Side-chain swaps in a nanobody designed against FlgD

The target is the basal-body rod modification protein FlgD from Rhodobacterales.

Target sequence: MDVSATTSTTTTPTTNTKASPVISSDFETFLKMLTTQMENQDPLNPVESSDFAVQLATFSGVEQQVQTNNLLSQLSTQMGTSSMAQFAGWVGMEARVAAPASYNGQPVTVIPEPQALADRATLVVKDASGATVQRLELSVNGDPYTWSGLNDAGIPLKDGLYSFSVESYSNGALLGTTPAEVYATVTEARISDGATTLVLDGGTEVSTTAVTALRN

Starting nanobody, numbered sequentially rather than by an antibody scheme: QVQLQESGGGLVQAGGSLRLSCAASGGTSSINTMGWFRQAPGKEREFVAASSKALEVKYYADSVRGRFTISRDNAKNTVYLEMNSLKPEDTAVYYCAARGDKLVTFANSEEYNFWGQGTQVTVSS

Computed backbone of the complex, before any changes:
């Protein structure tokens, strides 16, 4: 089974797609050498025949590996295209992801994850400049929190992007700060480098694997 | 110790394009987020864009969204900033910055632990 690399059909992306030119040429060279040696083989030296069987088996294994790698490459490409079709239905839905959230007066659902040893948790809200604009008490249980975006006087904060993090405390000592996830509207799905990228309201770009939940 | 080296700055006409690179070396396993800040003469340093490896998020300042693209080559520990449709107000020294935590406060310069020396970008009108 020898596949020449000098010409290939352009019509099929299937298993009959040519193997690497180098391996096909090496296989033809091997077969030619084998044929020549068989014609000139001394019948009194049969050990060399078993060496040919081992070499042929090795060559076949390499050719099969190359073909397998070609099929895996084709499958990977096809899965990327199929993934985009799958994720196009996500446009207009809300994705749960650790990212800044767009606020325009509508509440934002925040999914905090306080540290396990915490006896107190605080939601820290920062604006697009990185300035802290709110510190709000959270349940240590990680319950979803509806962030209204209203200040203490009930007035909405400015429209824009906000970042959410959770400070976890135990006995007054800060244990650490972790990002909070948000539900954000998916406005676009696009192909980037063979993979689907999602664009959230407000322009943040996330990979599909960064999404931990989806809702409508 | 993490070191950041910027390259790719220069002079370009308005409407033109430029690509910046930032290569990280030394202890790069402690890096999660890499990003770009810029400082124009007489102004405070401002956020441009950031890419988080662990969170798989890219985030942009409003002033550059749609014109600039951040990308990352994790094998080379290198982040890129592709700047298109450049304007004279994009003229600044561009700094690469990096941080190890997984927070999404990308625009807060005080949270970045490692900084490059900067590369000059000049956009002529």
């Amino acid at each position: 089974m020898d596949v020449s690399a000098t010409t290939s059909t352009t019509t099929t992306p299937t298993t009959n797609t040519k193997a690497s030119p180098v391996i096909s040429s090496d296989f033809e060279t091997f077969l030619k050498m084998l044929t020549t040696q068989m014609e000139n083989q001394d019948p009194l030296n049969p050990v060399e025949s078993s060496d040919f069987a081992v070499q042929l088996a090795t060559f076949s294994g390499v050719e099969q590996q190359v073909q397998t790698n070609n099929l895996l490459s084709q499958l990977s490409t096809q899965m990327g295209t199929s993934s985009m079709a799958q994720f196009a239905g996500w446009v207009g839905m809300e994705a749960r992801v650790a990212a800044p959230a767009s606020y325009n007066g509508q509440p934002v659902t925040v999914i905090p994850e306080p540290q396990a040893l915490a006896d107190r948790a605080t939601l820290v809200v920062k604006d697009a400049s990185g300035a802290t604009v709110q510190r709000l008490e959270l349940s240590v249980n990680g319950d979803p929190y509806t962030w209204s975006g209203l200040n203490d006087a009930g007035i909405p904060l400015k429209d824009g992007l906000y970042s959410f993090s959770v400070e976890s405390y135990s006995n007054g000592a800060l244990l650490g700060t972790t990002p909070a996830e948000v539900y954000a509207t998916v406005t676009e799905a696009r192909i980037s480098d063979g993979a689907t990228t999602l664009v959230l309201d407000g322009g943040t770009e996330v990979s599909t694997t960064a999404v931990t939940a989806l809702r409508n | 110790q993490v070191q950041l080296q910027e390259s790719g700055g220069g002079l370009v006409q308005a409407g033109g394009s430029l690509r910046l690179s930032c290569a990280a070396s030394g202890g790069t396993s402690s890096i999660n987020t890499m990003g770009w800040f810029r400082q124009a003469p007489g102004k405070e340093r401002e956020f441009v864009a950031a890419s988080s490896k662990a969170l798989e998020v890219k985030y942009y300042a409003d002033s550059v969204r749609g014109r600039f693209t951040i990308s990352r080559d994790n094998a080379k520990n290198t982040v890129y900033l592709e700047m298109n449709s450049l304007k004279p107000e994009d003229t600044a020294v561009y700094y690469c910055a990096a941080r190890g935590d997984k927070l999404v406060t990308f625009a807060n310069s005080e949270e970045y632990n490692f900084w490059g020396q900067g590369t000059q970008v000049t956009v002529s009108s």

All structures here are computed rather than measured, so every effect on binding is a prediction.

1. Lys102, in the binder's CDR3 loop, only grazes target Pro179. What does the swap K102S do?

Prediction: The mutant ranks worse than its parent, the starting design, which is kept. Serine grazes Pro179 just as lysine does, so the contacts do not explain the loss.

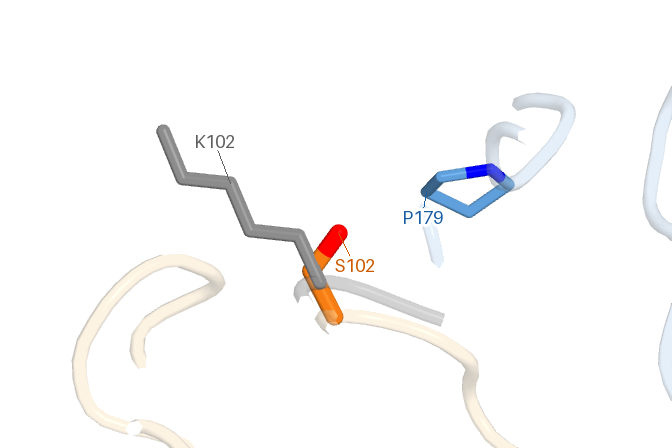
K102S beside target Pro179, with the old side chain in gray, the new one in orange and the target in blue. These views use one predicted model apiece and draw its polar contacts as dashes; only those that persist from model to model count as bonds in the text.

2. Binder Glu56, in CDR2, rests against target Ser207, pairs with it backbone to backbone, and makes further hydrogen bonds to Ser207 and Thr209. How does E56L fare?

Prediction: Predicted affinity falls. Leucine keeps the backbone bond and the packing, but its side chain cannot hydrogen-bond. Losing those two polar links is the likely cost, and the parent stays.

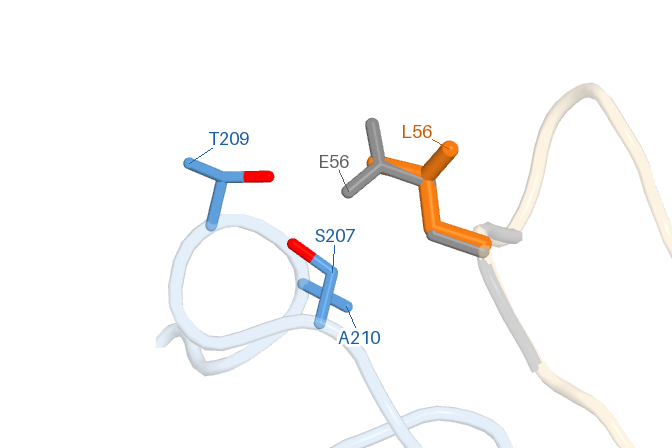
E56L with target Ser207, Thr209 and Ala210.

3. Ala107 in the binder's CDR3 brushes target loop residues Ala128 and Ser129. What follows from A107F?

Prediction: The swap is predicted to weaken binding and is dropped. The ring lies against target Pro100, Ala128 and Leu161, and binder Tyr60 gains contact with target Glu205. However, binder Val104 loses its backbone hydrogen bond to target Ser163, suggesting that the loop shifts to fit the ring.

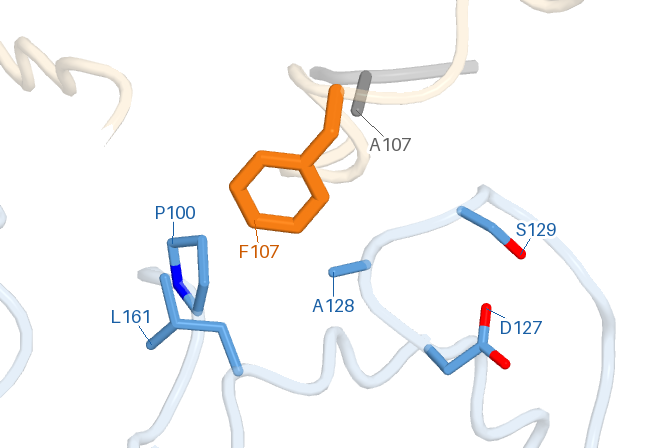
A107F among target Pro100, Asp127, Ala128, Ser129 and Leu161.

4. Binder Leu103, also in CDR3, lies against target Thr177, Thr178 and Pro179. What is the effect of L103A?

Prediction: This mutant is predicted to bind more tightly and becomes the parent. Ala103 has no lasting contact with the target, but nearby binder residues gain some: Val104 meets target Pro179, Thr105 hydrogen-bonds to target Ser163, and Ala107 settles on target Ser129. The Val104 backbone bond to Ser163 is lost here too, so that loss need not be decisive. A smaller side chain may let the rest of the loop sit better.

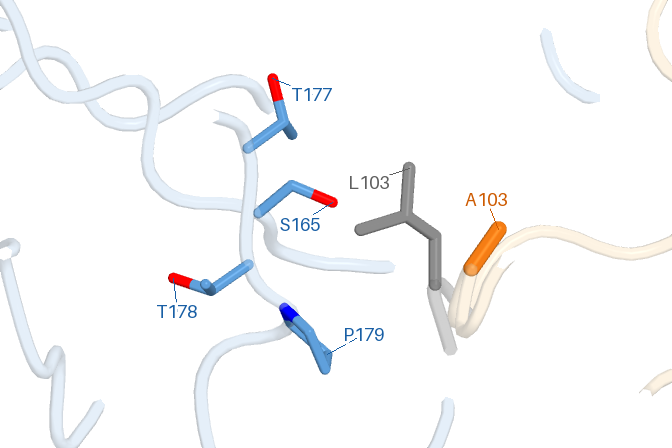
L103A with target Ser165, Thr177, Thr178 and Pro179.

5. In the L103A parent, binder Glu56 still hydrogen-bonds to target Ser207 and Thr209. How does E56F compare?

Prediction: It ranks far worse, with no reliable modelled complex, and is discarded. A phenyl ring offers the two target hydroxyls no conventional hydrogen-bond partner, which probably makes it a poor match for this polar patch.

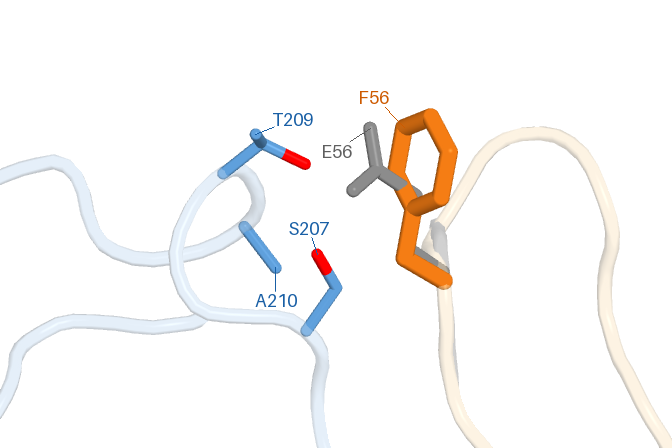
E56F near target Ser207, Thr209 and Ala210.

6. Binder Ala107 now rests on target Ser129. What happens with A107L?

Prediction: Predicted affinity falls sharply, and the parent is retained. The mutant cannot be placed on the target with confidence. Since phenylalanine also ranks below alanine, room beside this target loop may be limited.

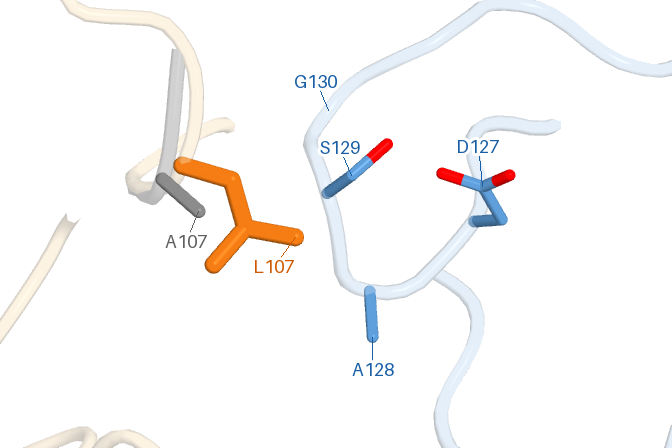
A107L laid onto the parent's pose, with target Asp127, Ala128, Ser129 and Gly130.

7. Asn108 in the binder's CDR3 sits against target Gly130. What does N108S change?

Prediction: The mutant ranks better, so the parent now carries L103A and N108S. Ser108 hydrogen-bonds to target Lys126 and to the backbone of Gly130. Binder Val57, Arg65 and Val104 gain contacts with target Ala99, Gly202 and Ala98, respectively, while binder Thr105 loses its bond to target Ser163 and binder Ala107 eases off target Ser129. The short serine probably holds its hydroxyl at a suitable distance for both partners.

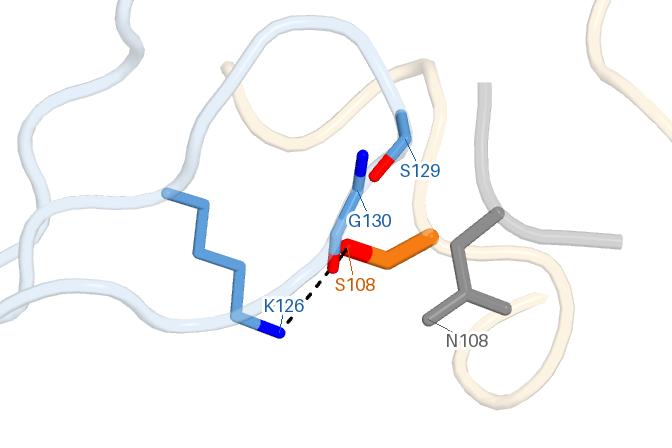
N108S with target Lys126, Ser129 and Gly130.

8. Binder Glu56 keeps its hydrogen bonds to target Ser207 and Thr209 in this parent. What comes of reversing its charge with E56R?

Prediction: The predicted effect is strongly negative, and glutamate stays. Arginine preserves the backbone pairing, touches target Ser207, Thr209 and Ala210, and bonds to both the side chain and backbone of Thr209. Yet the side-chain bond to Ser207 disappears, as do both hydrogen bonds from binder Ser108. The longer side chain may nudge the nanobody enough to disturb CDR3, outweighing its local gains.

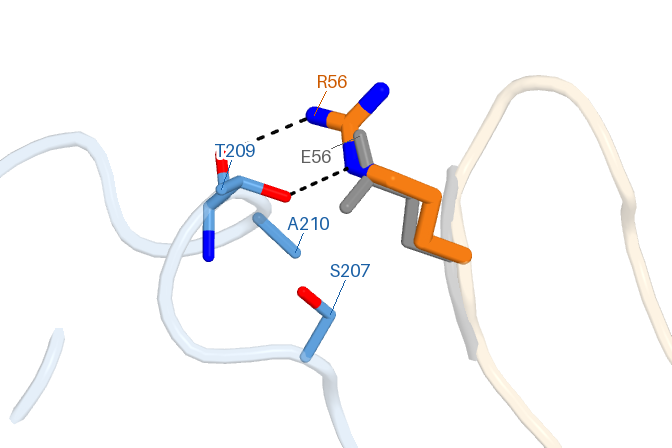
E56R beside target Ser207, Thr209 and Ala210.

9. With L103A and N108S in place, what does E56L do at the binder glutamate that bonds to target Ser207 and Thr209?

Prediction: The mutant is predicted to bind far more weakly and is set aside. This time no dependable pose emerges. Leucine loses in both backgrounds, which supports a role for the carboxylate as an acceptor for the two hydroxyls.

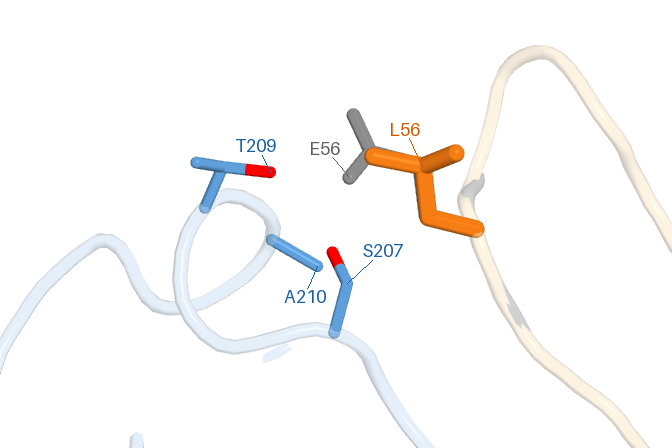
E56L laid onto the parent's pose, with target Ser207, Thr209 and Ala210.

10. Binder Thr105, in CDR3, leans on target Lys126. How does T105I rank?

Prediction: It ranks far below the parent, which is kept, and its position on the target is uncertain. Isoleucine retains threonine's branching but replaces the hydroxyl with a larger, nonpolar group, which may sit poorly near target Lys126 and Ser163.

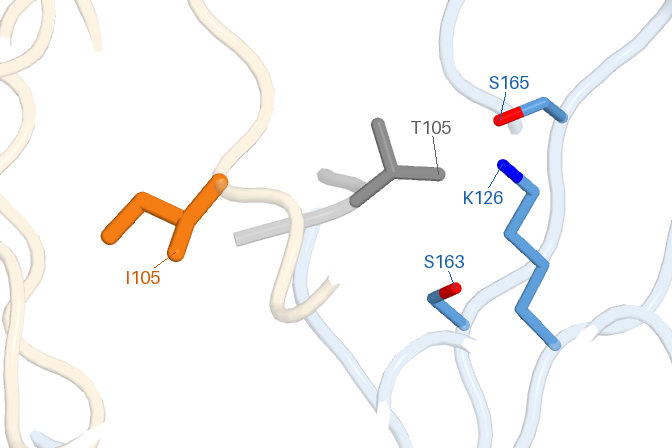
T105I overlaid on the parent's pose, with target Lys126, Ser163 and Ser165.

11. Leu55 in the binder's CDR2 makes only glancing contact with target Ala98, Pro179 and Ala210. What is expected of L55T?

Prediction: The swap is predicted to weaken binding greatly and is not kept. No trustworthy complex is available to show why. One possibility is that the shorter, more polar threonine suits these nonpolar neighbors less well.

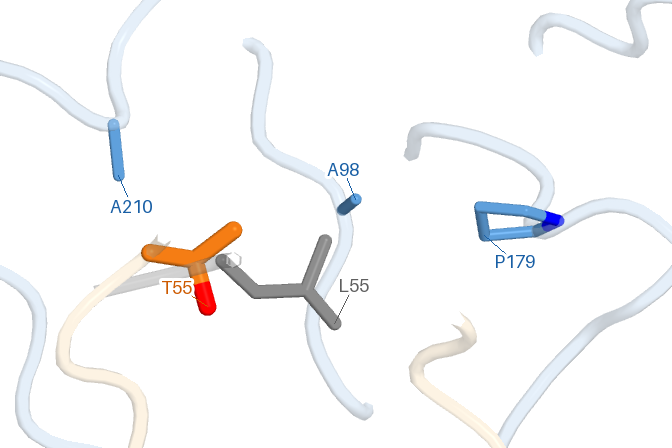
L55T with target Ala98, Pro179 and Ala210.

12. In the current parent, binder Ala107 just skims target Ala128, Ser129 and Gly130. How does A107L fare in this setting?

Prediction: It again ranks far worse and lacks a convincing pose, so alanine remains. Light contact does not seem to mean that there is space for a larger side chain.

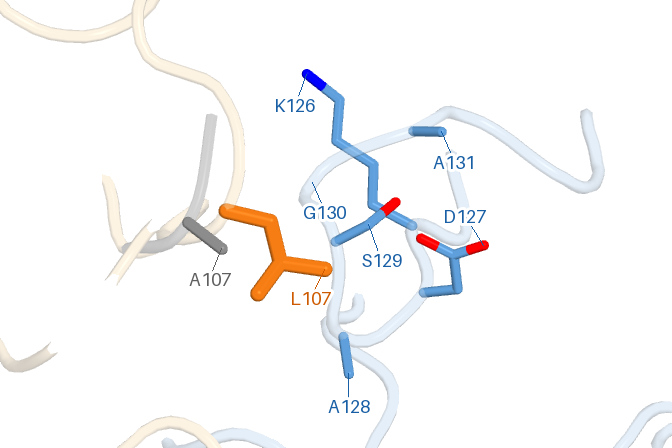
A107L laid onto the parent's pose, with target residues Lys126 through Ala131.

13. Binder Lys102 still lies at the edge of contact with target Pro179. What does K102I do?

Prediction: Predicted affinity is essentially unchanged, and the parent stands. Isoleucine touches Pro179 just as faintly. The positive charge therefore looks dispensable, and the earlier loss with serine might reflect its small size or polarity, although the parents differ.

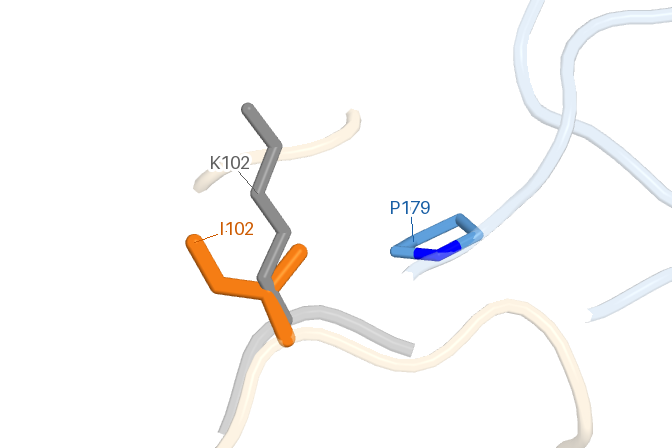
K102I beside target Pro179.

14. What if binder Leu55, lightly touching target Ala98, Pro179 and Ala210, undergoes the swap L55M?

Prediction: Predicted affinity drops steeply, no reliable pose is found, and leucine stays. Methionine is nonpolar and similar in size, so hydrophobicity alone appears insufficient. Its flexible, unbranched chain may fail to reproduce leucine's shape.

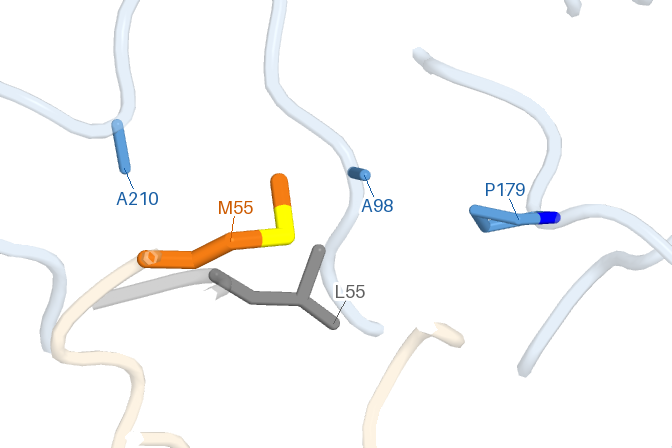
L55M near target Ala98, Pro179 and Ala210.

15. The swap L55I replaces the same binder leucine, near target Ala98, Pro179 and Ala210, with its isomer. What is the result?

Prediction: The mutant ranks far worse, cannot be placed securely, and is dropped. The parent's sparse contacts do not explain such sensitivity. With threonine, methionine and isoleucine all disfavored, leucine's particular branching may help to shape CDR2.

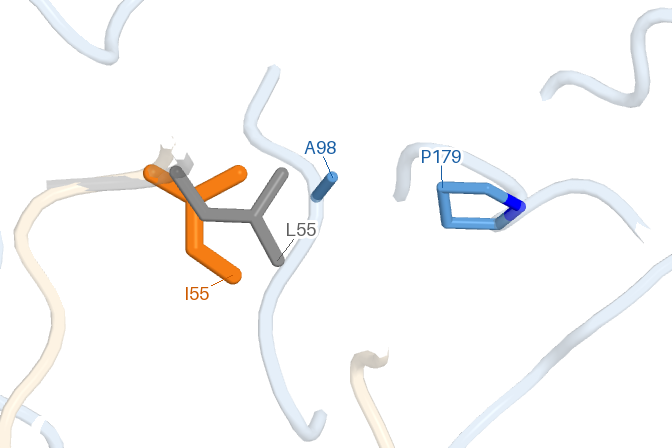
L55I with target Ala98 and Pro179.

16. Binder Phe106, in CDR3, rests against target Pro100. What does adding a hydroxyl through F106Y do?

Prediction: Binding is predicted to be much weaker, with no well-defined complex, and the parent is unchanged. Aromatic rings pair well with proline, but the added hydroxyl may crowd the site or be buried without a partner.

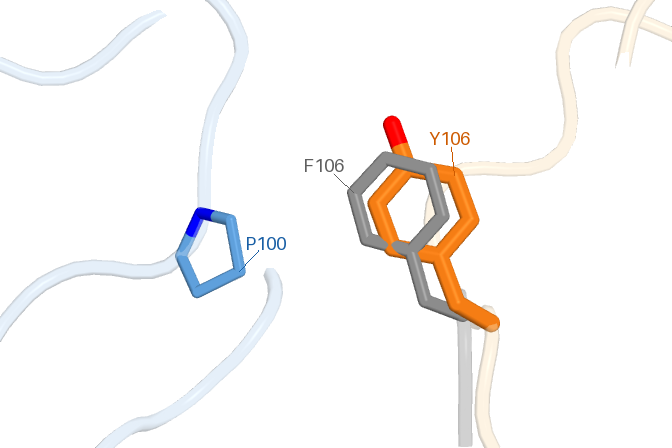
F106Y beside target Pro100.

17. Val57 in the binder's CDR2 contacts target Ala99. How does V57N compare with the parent?

Prediction: The predicted effect is large and negative, so valine is kept. The mutant's pose is unresolved. A polar amide probably suits the alanine methyl group poorly, and it might unsettle the backbone pairing made by binder Glu56 and Lys58 on either side.

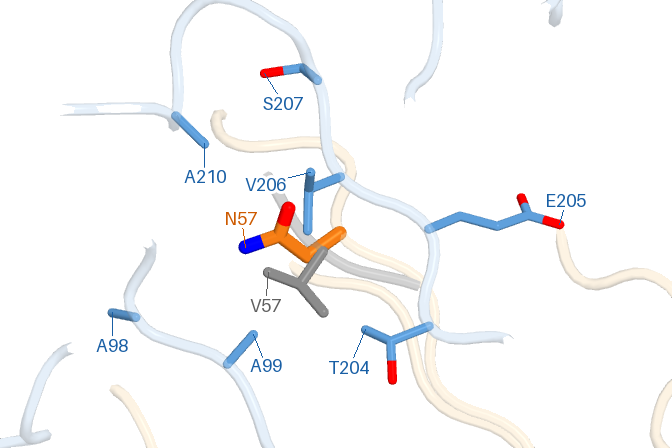
V57N overlaid on the parent's pose, with target Ala98, Ala99, Thr204 through Ser207, and Ala210.

The best design overall carries L103A and N108S. It ranks far better than the start, and its interface is modelled with confidence.

Final sequence: QVQLQESGGGLVQAGGSLRLSCAASGGTSSINTMGWFRQAPGKEREFVAASSKALEVKYYADSVRGRFTISRDNAKNTVYLEMNSLKPEDTAVYYCAARGDKAVTFASSEEYNFWGQGTQVTVSS

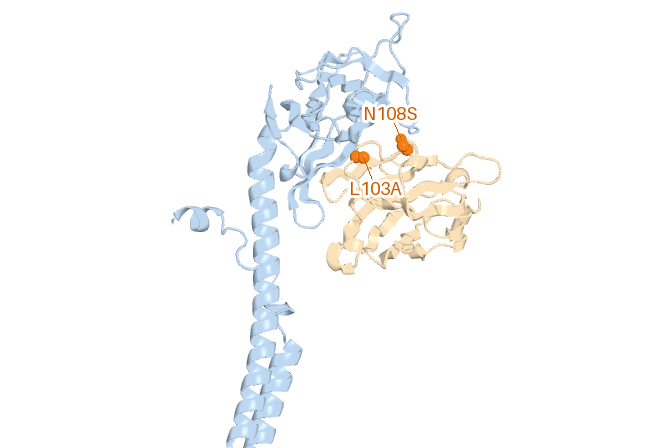
The whole final complex, with the target in pale blue, the binder in pale orange and the L103A and N108S side chains as orange spheres.

The predictions favor a binder whose CDR2 pairs with a target strand, joining the backbones of binder Glu56 and Lys58 to target Ser207 and Glu205. Glutamate is preferred at 56, where it also bonds to target Ser207 and Thr209. From the binder's framework, Tyr60 meets target Glu205 and Arg65 bonds to the backbone of target Gly202.

Nonpolar side chains cover the target's Ala98 to Pro100 loop: binder Val57 and Val104 meet its alanines, while Tyr59 and Phe106 meet its proline. Target Lys126 takes polar partners, with a hydrogen bond to binder Ser108 and salt bridges to binder Glu110 and Glu111. The roles of binder positions 58, 59, 60, 65, 104, 110 and 111 rest on modelled contacts alone, since no swap tests them.

Elsewhere in the binder, the predictions favor alanine at 103 and 107, threonine at 105 and leucine at 55, while 102 accepts lysine or isoleucine. They disfavor nonpolar or positive replacements at 56, bulk at 107, asparagine at 57, serine at 102, and even modest changes at 55, 105 and 106.